# Fitting a minibinder to a DUF4166 domain

How can one small protein suit a surface that is oily in one place and polar in the next? This site, on a DUF4166 domain-containing protein from Myxococcia, combines helical leucines and methionines, a loop with accessible backbone groups, and strands bearing aromatic and basic side chains.

Target: MTHTSMTLYQRVLKDEFALLHPMLQRFHASHYGGGGRGPFEVIRGTNVFSRLMGLMMGLPPAAKHVEVVLDVETRQGDEYWSRTFGDWPMHSRQRERDGLLLEYSGPACVGFRLSVEDGELVFTSKRAWLLGIPLPSFFVPIVHVKTNVGEDGWQLDARIDVRWIGLLIHYKGFIRGEPKLADASKEK

Starting binder, 64 residues: MSLIERVKSYLFGEPPKKTVAQANYEYNITMDELRDDPDDEELRERAIDLLLVILRAAVELVLE

Folding the sequences together gives this model.
């Protein structure tokens, strides 16, 4: 890391960062973080293996309607994502390694390649670890995140599956989000 | 408290005060700090305690 003035997403996406919708560029270029809130639906896989994996990863419970509060803080080039689903906090740390975005959530870590399609951010899972143990490629979570940027925020649709186990979680909703100064995040 | 007493407390004794969600959050932060300071015994002990909270919840799920 020779340029700590660049944000995590700028470092991982490089030239593709400029292809993001302006709203996403503003959100991911903020060195003070960002945030937002909005209504979501959460769907969980119901078989015992999905429930165990979700528990180990700290995934929120199913809910037909839950308010999600997002707060992102930047420290030394890493991002700390706080997503609170009602009363359920789901926190993760994101950092860059070897051109991948690593996301740590509980004892799990997933490495993503980031790209941009039609102005939207695309995450493609490449590697995963559980308790520090690398998982075989066919056990790497399959993640699909879709965003649709709107006038005052964005819709988010995120789905995580694991081959042979099925759905872990699918959550979708709307986040009213802007890049913000440190004090502005407390007003939402 | 001895290690054996802590393991018994987490698996078979009183329910832990932390939720699984809180434990996962703190575990992630603790492991990242431990990665930067791997010889810190206090961080290591904290990580183990947090993992035991998660493990107890996993055991309870299997036994339902």
């Amino acid at each position: 890391m020779t340029h700590t003035s660049m944000t995590l997403y700028q470092r991982v996406l490089k030239d593709e960062f400029a292809l993001l919708h302006p709203m996403l560029q503003r959100f991911h270029a903020s060195h003070y973080g960002g945030g937002g809130r909005g209504p979501f639906e959460v769907i969980r896989g119901t078989n015992v293996f999905s429930r165990l994996m979700g528990l180990m990863m700290g995934l929120p419970p199913a809910a037909k309607h839950v308010e999600v509060v997002l707060d992102v803080e930047t420290r030394q080039g890493d991002e700390y994502w706080s997503r609170t689903f009602g009363d359920w906090p789901m926190h993760s740390r994101q950092r860059e390694r070897d051109g991948l975005l690593l996301e740590y959530s509980g004892p799990a870590c997933v490495g993503f390649r980031l790209s941009v399609e039609d102005g939207e951010l695309v995450f493609t899972s490449k590697r995963a670890w559980l308790l520090g143990i690398p998982l075989p490629s066919f056990f790497v979570p399959i993640v699909h995140v879709k965003t649709n940027v709107g006038e005052d925020g964005w819709q988010l649709d995120a789905r995580i599956d694991v081959r042979w186990i099925g759905l872990l979680i699918h959550y979708k909703g709307f986040i009213r989000g802007e890049p913000k100064l440190a004090d502005a995040s407390k007003e939402k | 408290m001895s290690l054996i007493e802590r393991v018994k407390s987490y698996l078979f004794g009183e329910p832990p005060k932390k939720t699984v969600a809180q434990a996962n959050y703190e575990y992630n932060i603790t492991m990242d700090e431990l990665r930067d300071d791997p010889d810190d015994e206090e961080l290591r002990e904290r990580a183990i305690d947090l993992l035991l909270v998660i493990l107890r919840a996993a055991v309870e799920l299997v036994l339902e």

All structures and binding outcomes here are computer predictions, not measurements. Each variant is compared with its parent, the best design so far. Residues belong to the binder unless marked as the target's.

## Leu61Ile

Leu61, on helix 3, rests against target Arg51 and Leu52. Does isoleucine weaken or strengthen the modelled grip?

Prediction: It strengthens it. Ile61 has the same partners, so contacts do not explain the gain, though its different branching may fit better. This variant becomes the parent.

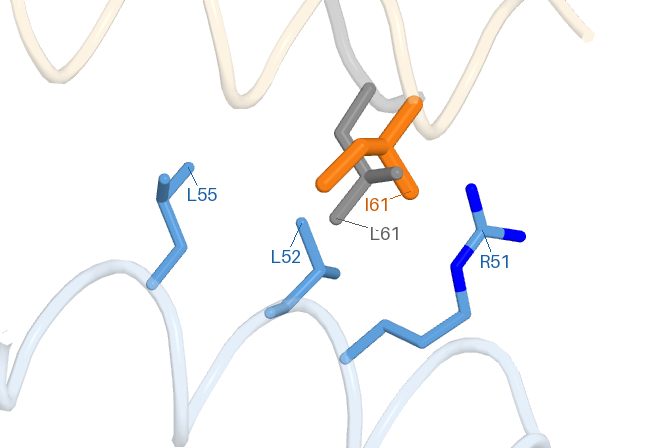
Leu61Ile by target Arg51, Leu52 and Leu55, with the old side chain gray, the new orange and the target blue. The close-ups each come from a single predicted structure, whose polar contacts are dashed; the text follows the consensus of the predictions, so the two can differ.

## Ala21Asp and Ile61Arg

Ala21, on helix 2, meets target Trp88, while Ile61 meets target Arg51 and Leu52. Is this pair an upgrade?

Prediction: No, a large downgrade, and the parent stays. No reliable binding arrangement emerges. Both substitutions put charge into nonpolar contacts, and Arg61 might also repel target Arg51.

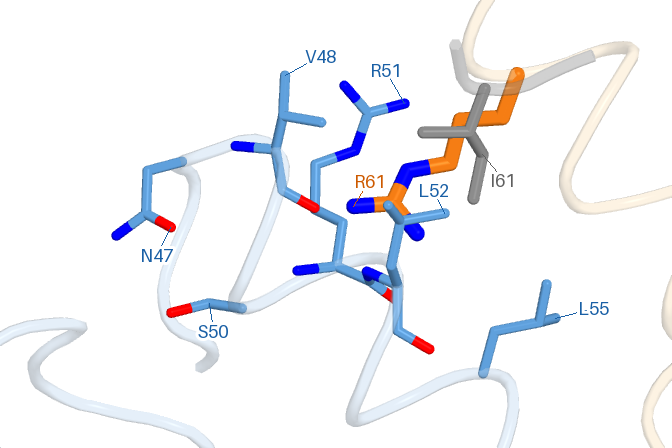
Ile61Arg, laid onto the earlier design's pose, near target Arg51, Leu52 and Leu55.

## Asn24Phe and Tyr27Phe

On helix 2, Asn24 hydrogen-bonds to the backbone of target Leu55 and touches target Gly58. Tyr27 lies against target Gly106 and Pro107. Is the variant expected to keep, gain or lose binding?

Prediction: It is likely to lose a great deal, and is dropped. Phe27 retains both partners. Phe24 touches target Met56, Met57 and Gly58 but cannot make the hydrogen bond, a plausible cause. Val20 also loses target Leu55.

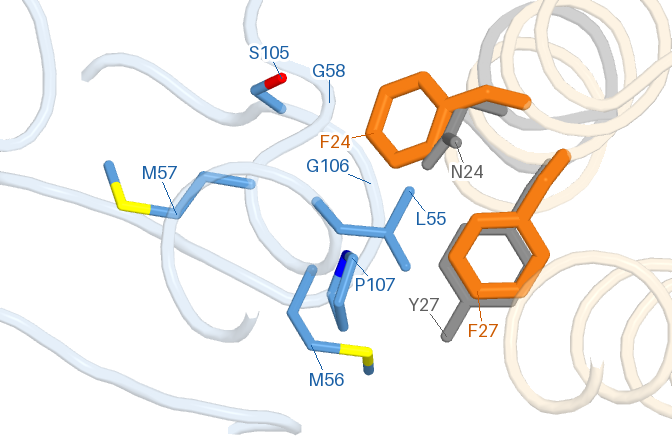
Asn24Phe and Tyr27Phe near target Leu55 to Gly58, Gly106 and Pro107.

## Gln22Glu and Asn28Ser

On helix 2, Gln22 has no lasting partner. Asn28 hydrogen-bonds to the backbone of target His91 and Gly106 and touches target Ser105. Does the modelled grip tighten or loosen?

Prediction: Neither, it is essentially unchanged, so the parent stays. Glu22 remains unengaged. Ser28 touches target His91 but bonds only to target Gly106. A new bond from Asn24 to the backbone of target Met56 may compensate.

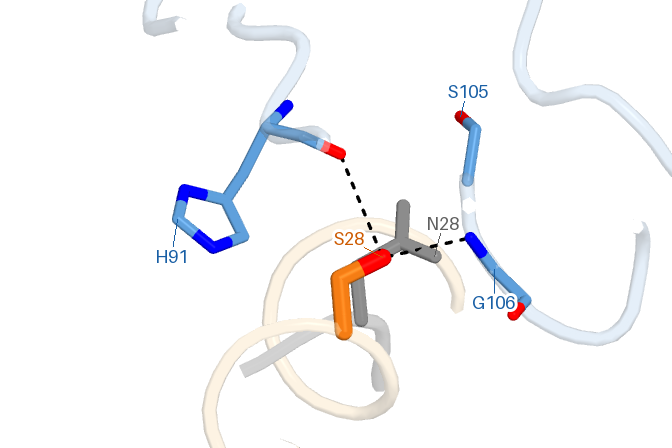
Asn28Ser by target His91, Ser105 and Gly106.

## Val20Ser, Ala21Gly and Asn28Ser

Val20 and Ala21 contact target Leu55 and Trp88 respectively, while Asn28 bridges target His91 and Gly106. Is shrinking all three an upgrade?

Prediction: Yes, an upgrade, and all three carry forward. Ser20 and Gly21 only graze their partners, and Ser28 keeps the bond to target Gly106. Asn24 adds a bond to target Met56's backbone, and Tyr25 reaches target Met90. Smaller residues may let helix 2 settle better, though no single substitution can be credited.

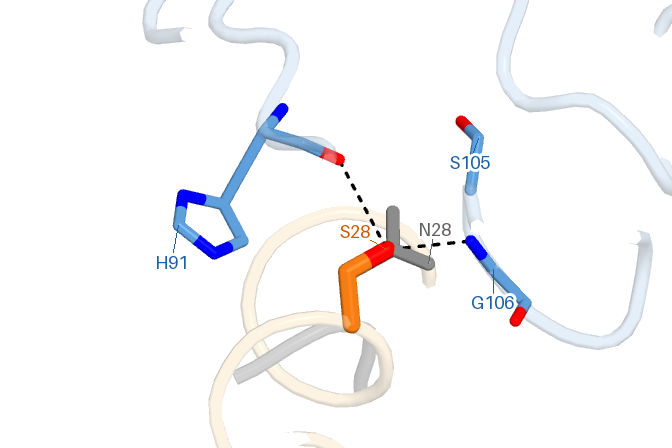
Asn28Ser by target His91, Ser105 and Gly106.

## Ile29His, Asp32Leu and Ala57Trp

Ile29 touches target His91. Asp32 hydrogen-bonds to that histidine and contacts target Tyr80 and Arg93. On helix 3, Ala57 meets target Leu55. Should we expect binding to be kept, gained or lost?

Prediction: Probably kept, and the parent remains. His29 disengages and Leu32 loses the hydrogen bond, while Trp57 stays on target Leu55. New contacts from Thr19, Ser20 and Ile61 may offset these and other losses along helix 2.

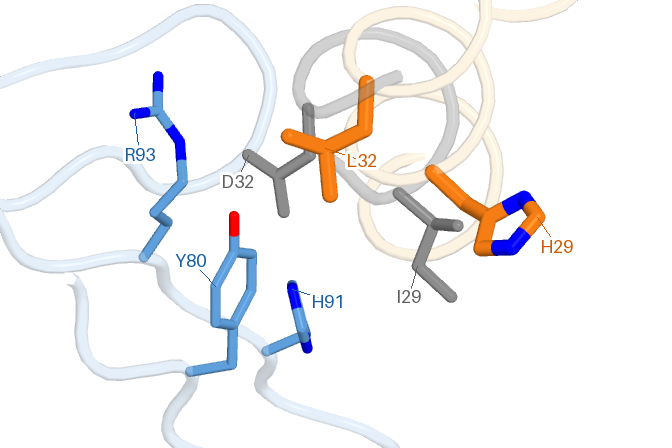
Asp32Leu and Ile29His near target Tyr80, His91 and Arg93.

## Ser9Lys

Ser9, on helix 1, makes no steady target contact. Does lysine strengthen or weaken the modelled grip?

Prediction: Neither, so the parent stays. Lys9 finds no partner either, and its charge is presumably too distant to matter.

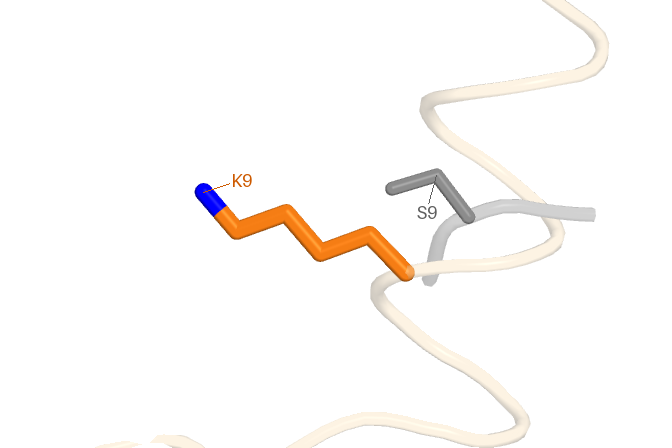
Ser9Lys, with no target residue close enough to draw.

## Ser20Gln, Tyr25Phe and Leu51Asp

Ser20 grazes target Leu55, and Tyr25 covers target Pro89, Met90 and His91. On helix 3, Leu51 meets target Leu131. Is this combination an upgrade?

Prediction: No, a steep downgrade, and it is dropped. Gln20 contacts target Leu55 and Trp88, and Phe25 keeps its partners. Asp51 disengages, and Asn24 loses its bond to target Met56. Replacing a leucine pairing with a charge is a plausible, unisolated cause.

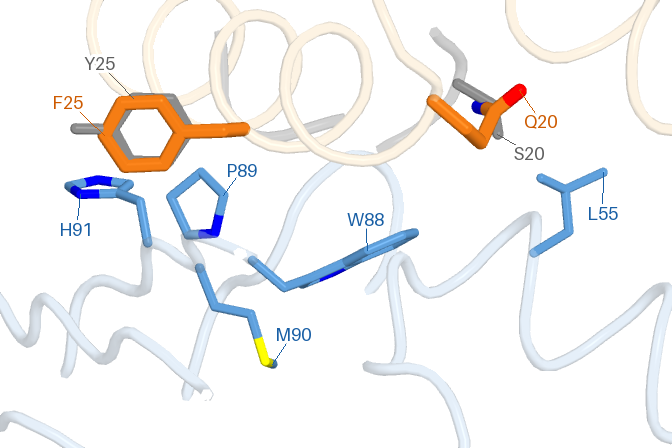
Tyr25Phe and Ser20Gln near target Leu55 and Trp88 to His91.

## Gln22Met, Asn24Ser and Arg35Tyr

Gln22 skims target Pro89, and Asn24 bonds to the backbone of target Leu55 and Met56. Arg35, further along helix 2, touches target Tyr104 near the like-charged target Arg93. Is binding expected to hold, rise or fall?

Prediction: It is likely to fall sharply, so the parent stays. Met22 settles on target Pro89 and Tyr35 on target Arg93. Ser24 only brushes its neighbours and seems too short to make asparagine's bonds.

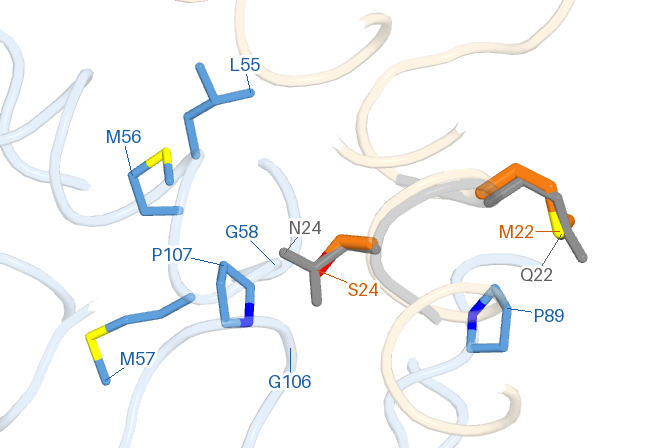
Asn24Ser and Gln22Met near target Leu55 to Gly58 and Pro89.

## Glu14Arg, Tyr27Phe and Ile61Val

Glu14 is a loop residue without a steady partner. Tyr27 meets target Gly106 and Pro107, and Ile61 meets target Arg51 and Leu52. What happens to the modelled grip?

Prediction: It weakens, and the variant is dropped. Arg14 stays unengaged and Phe27 keeps its contacts. Val61 no longer reaches target Arg51, and Leu51 loses target Leu131, suggesting that helix 3 sits less well with the shorter residue.

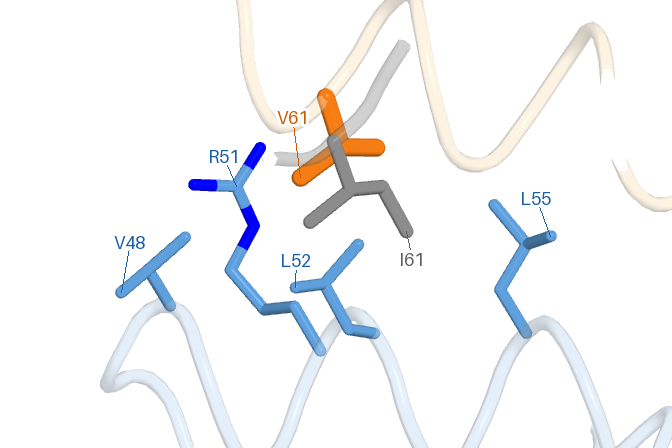
Ile61Val near target Val48, Arg51, Leu52 and Leu55.

## Asn24Ser and Arg35Phe

Asn24 bonds to the target backbone, and Arg35 leans on target Tyr104. Is this pair an upgrade?

Prediction: No, a major downgrade, and the parent stays. Phe35 contacts target Arg93 and Arg95, while Ser24 again makes no backbone bonds. That loss is the likelier cause, but both serine variants also carry an aromatic at 35.

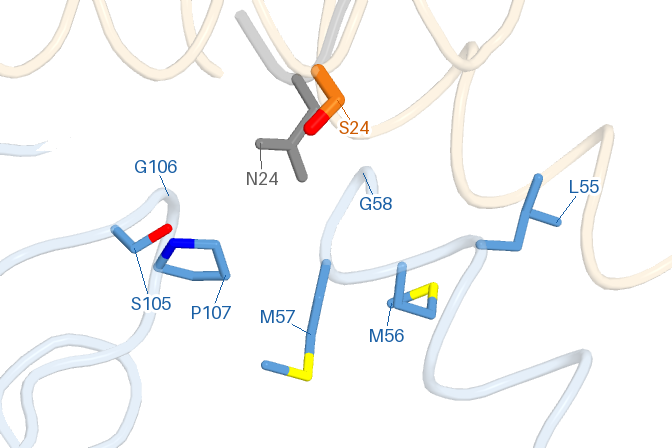
Asn24Ser near target Leu55 to Gly58.

## Tyr27Phe, Asp36Glu and Asp49Glu

Tyr27 lies on target Gly106 and Pro107. Asp36, on helix 2, just reaches target Arg93, and Asp49, on helix 3, has no steady partner. Is the variant expected to keep, gain or lose binding?

Prediction: It is likely to keep it, and is not adopted. Glu36 forms a salt bridge with target Arg93, Glu49 stays free, and Asn24 adds a bond to target Gly106's backbone. Phe27 holds its contacts, suggesting that the other substitutions caused the earlier losses involving it.

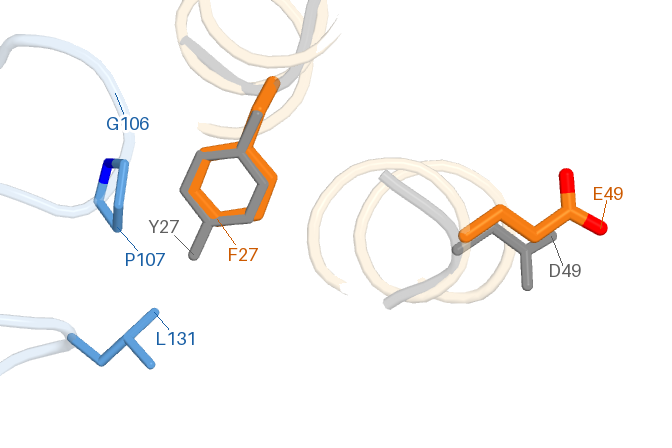
Tyr27Phe and Asp49Glu with target Gly106, Pro107 and Leu131.

## Asn24Trp and Ile61Tyr

Asn24 bonds to the backbone of target Leu55 and Met56, and Ile61 rests on target Arg51 and Leu52. Do these aromatics tighten or loosen the modelled grip?

Prediction: They loosen it greatly, and the parent stays. The binder cannot be placed with confidence. Either bulky side chain may overcrowd its site.

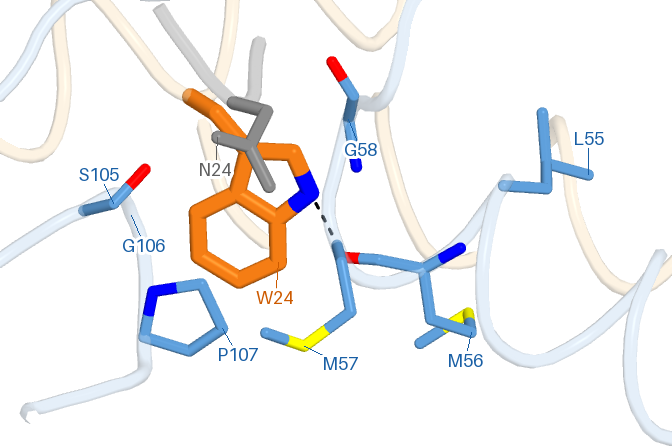
Asn24Trp near target Leu55 to Gly58 and Ser105 to Pro107.

## Arg35Glu and Val62Ile

Arg35 touches target Tyr104 and sits near target Arg93. Val62, on helix 3, touches target Leu52. Is this an upgrade?

Prediction: No, more of a sidegrade, and it is not adopted. Glu35 forms salt bridges with target Arg93 and Arg95, and Ile62 keeps target Leu52. The cost of stripping water from these charges may cancel their attraction.

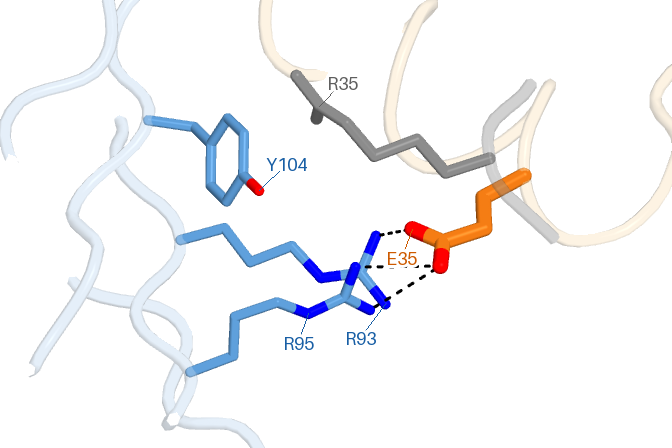
Arg35Glu by target Arg93, Arg95 and Tyr104.

## Leu51Ile and Ala57Arg

Leu51 contacts target Leu131, and Ala57 contacts target Leu55. Should binding be expected to hold, rise or fall?

Prediction: It probably holds, and the parent remains. Ile51 preserves the nonpolar contact and adds target Pro107. Arg57 only skims target Leu55, perhaps leaving its charge in water.

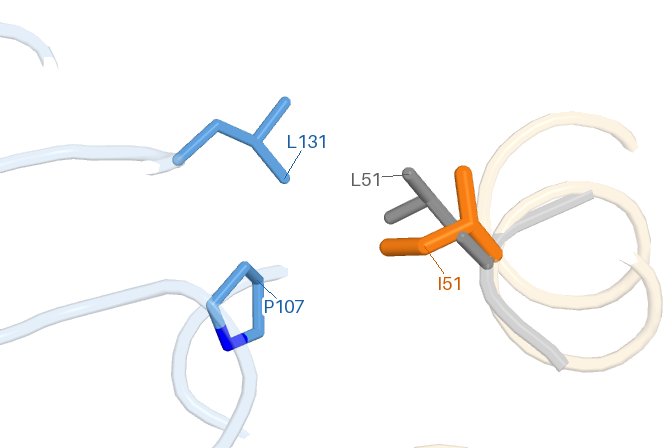
Leu51Ile by target Pro107 and Leu131.

## Val62Ile

Val62 rests on target Leu52. Does isoleucine alone strengthen or weaken the modelled grip?

Prediction: Neither, so the parent stays. Ile62 touches the same leucine, and its extra carbon apparently adds little.

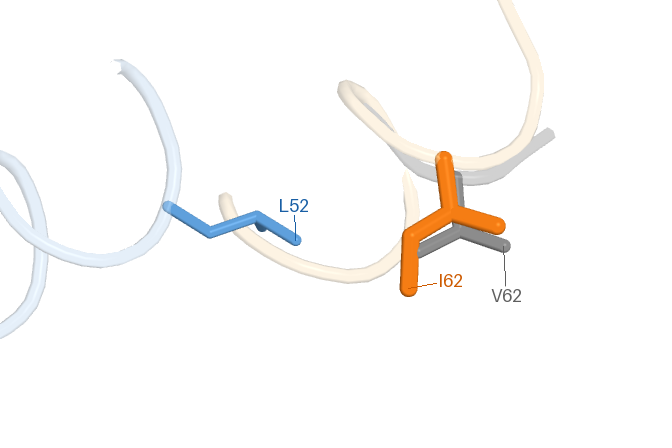
Val62Ile beside target Leu52.

## Ser28Leu, Asp32Met and Ile61Gln

Ser28 bonds to target Gly106's backbone, Asp32 bonds to target His91, and Ile61 meets target Arg51 and Leu52. Is this trio an upgrade?

Prediction: No, a severe downgrade, and it is dropped. Leu28 touches target His91 and Ser92, Met32 keeps only target Tyr80, and Gln61 shifts to target Leu55. Both hydrogen bonds vanish, as does Asn24's to target Leu55. Since leucine was tolerated at 32, positions 28 and 61 are the stronger suspects.

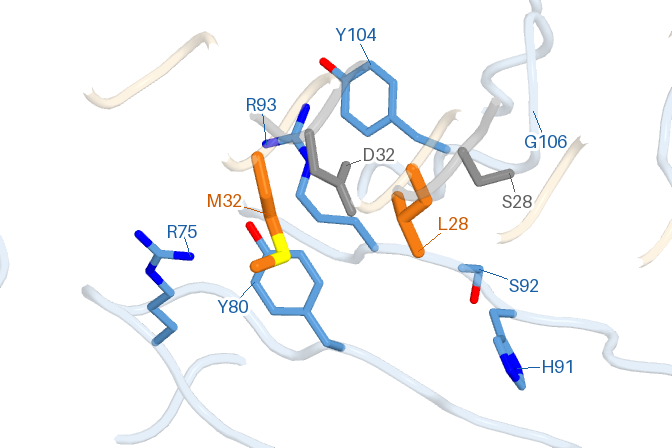
Ser28Leu and Asp32Met near target Tyr80, His91, Ser92 and Gly106.

## Ile4Glu and Asn24His

Ile4, on helix 1, has no steady partner. Asn24 bonds to the backbone of target Leu55 and Met56. Is the variant expected to keep, gain or lose binding?

Prediction: It is likely to gain, and both substitutions carry forward. Glu4 remains unengaged. His24 bonds to the backbone of target Met56 and Gly58 and also touches target Met57, Ser105 and Gly106. A compact ring that both packs and hydrogen-bonds probably explains the gain, though it is not tested alone.

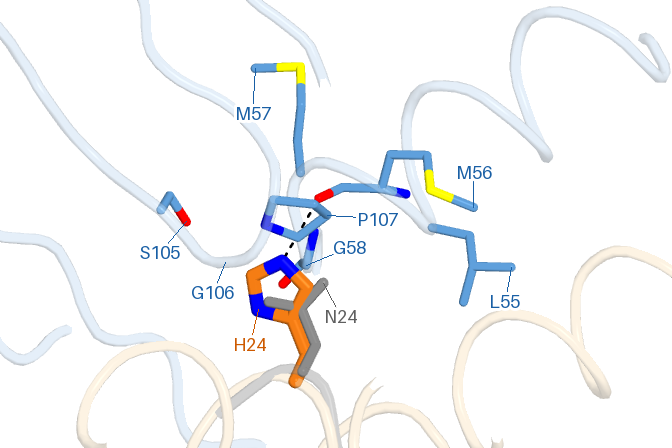
Asn24His among target Met56 to Gly58, Ser105 and Gly106.

## What this target wants from a binder

The best design combines Ile4Glu, Val20Ser, Ala21Gly, Asn24His, Asn28Ser and Leu61Ile. It is predicted to bind far better than the start, with a confidently modelled interface.

Final binder: MSLEERVKSYLFGEPPKKTSGQAHYEYSITMDELRDDPDDEELRERAIDLLLVILRAAVEIVLE

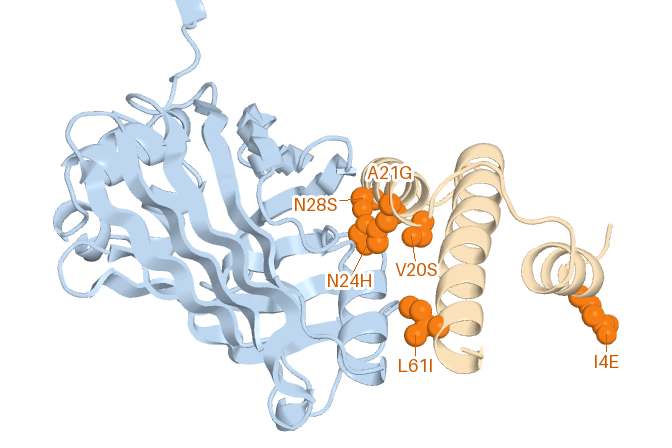
The final complex, with the target pale blue, the binder pale orange and the changed side chains as orange spheres.

On helix 2, the predictions favor a side chain at 24 that reaches and hydrogen-bonds to the target backbone around Met56, with histidine in the best design. They also favor small residues at 20 and 21, and serine or asparagine at 28 to bond with target Gly106. Aromatics at 25 and 27 cover target Pro89 and Pro107 respectively. Asp32 and Asp36 engage target Arg93, but adding salt bridges there brings no clear predicted gain.

On helix 3, the predictions favor isoleucine at 61 against target Arg51 and Leu52, and leucine or isoleucine at 51 against target Leu131. Ile54 and Val62 extend the nonpolar contact, while position 57 tolerates very different residues.

The predictions argue against serine, phenylalanine or tryptophan at 24, and against shorter, polar or aromatic residues at 61. Aspartate at 21 or 51, leucine at 28 and aromatics at 35 are also suspect. All these warnings come from combined substitutions, so individual blame remains an inference.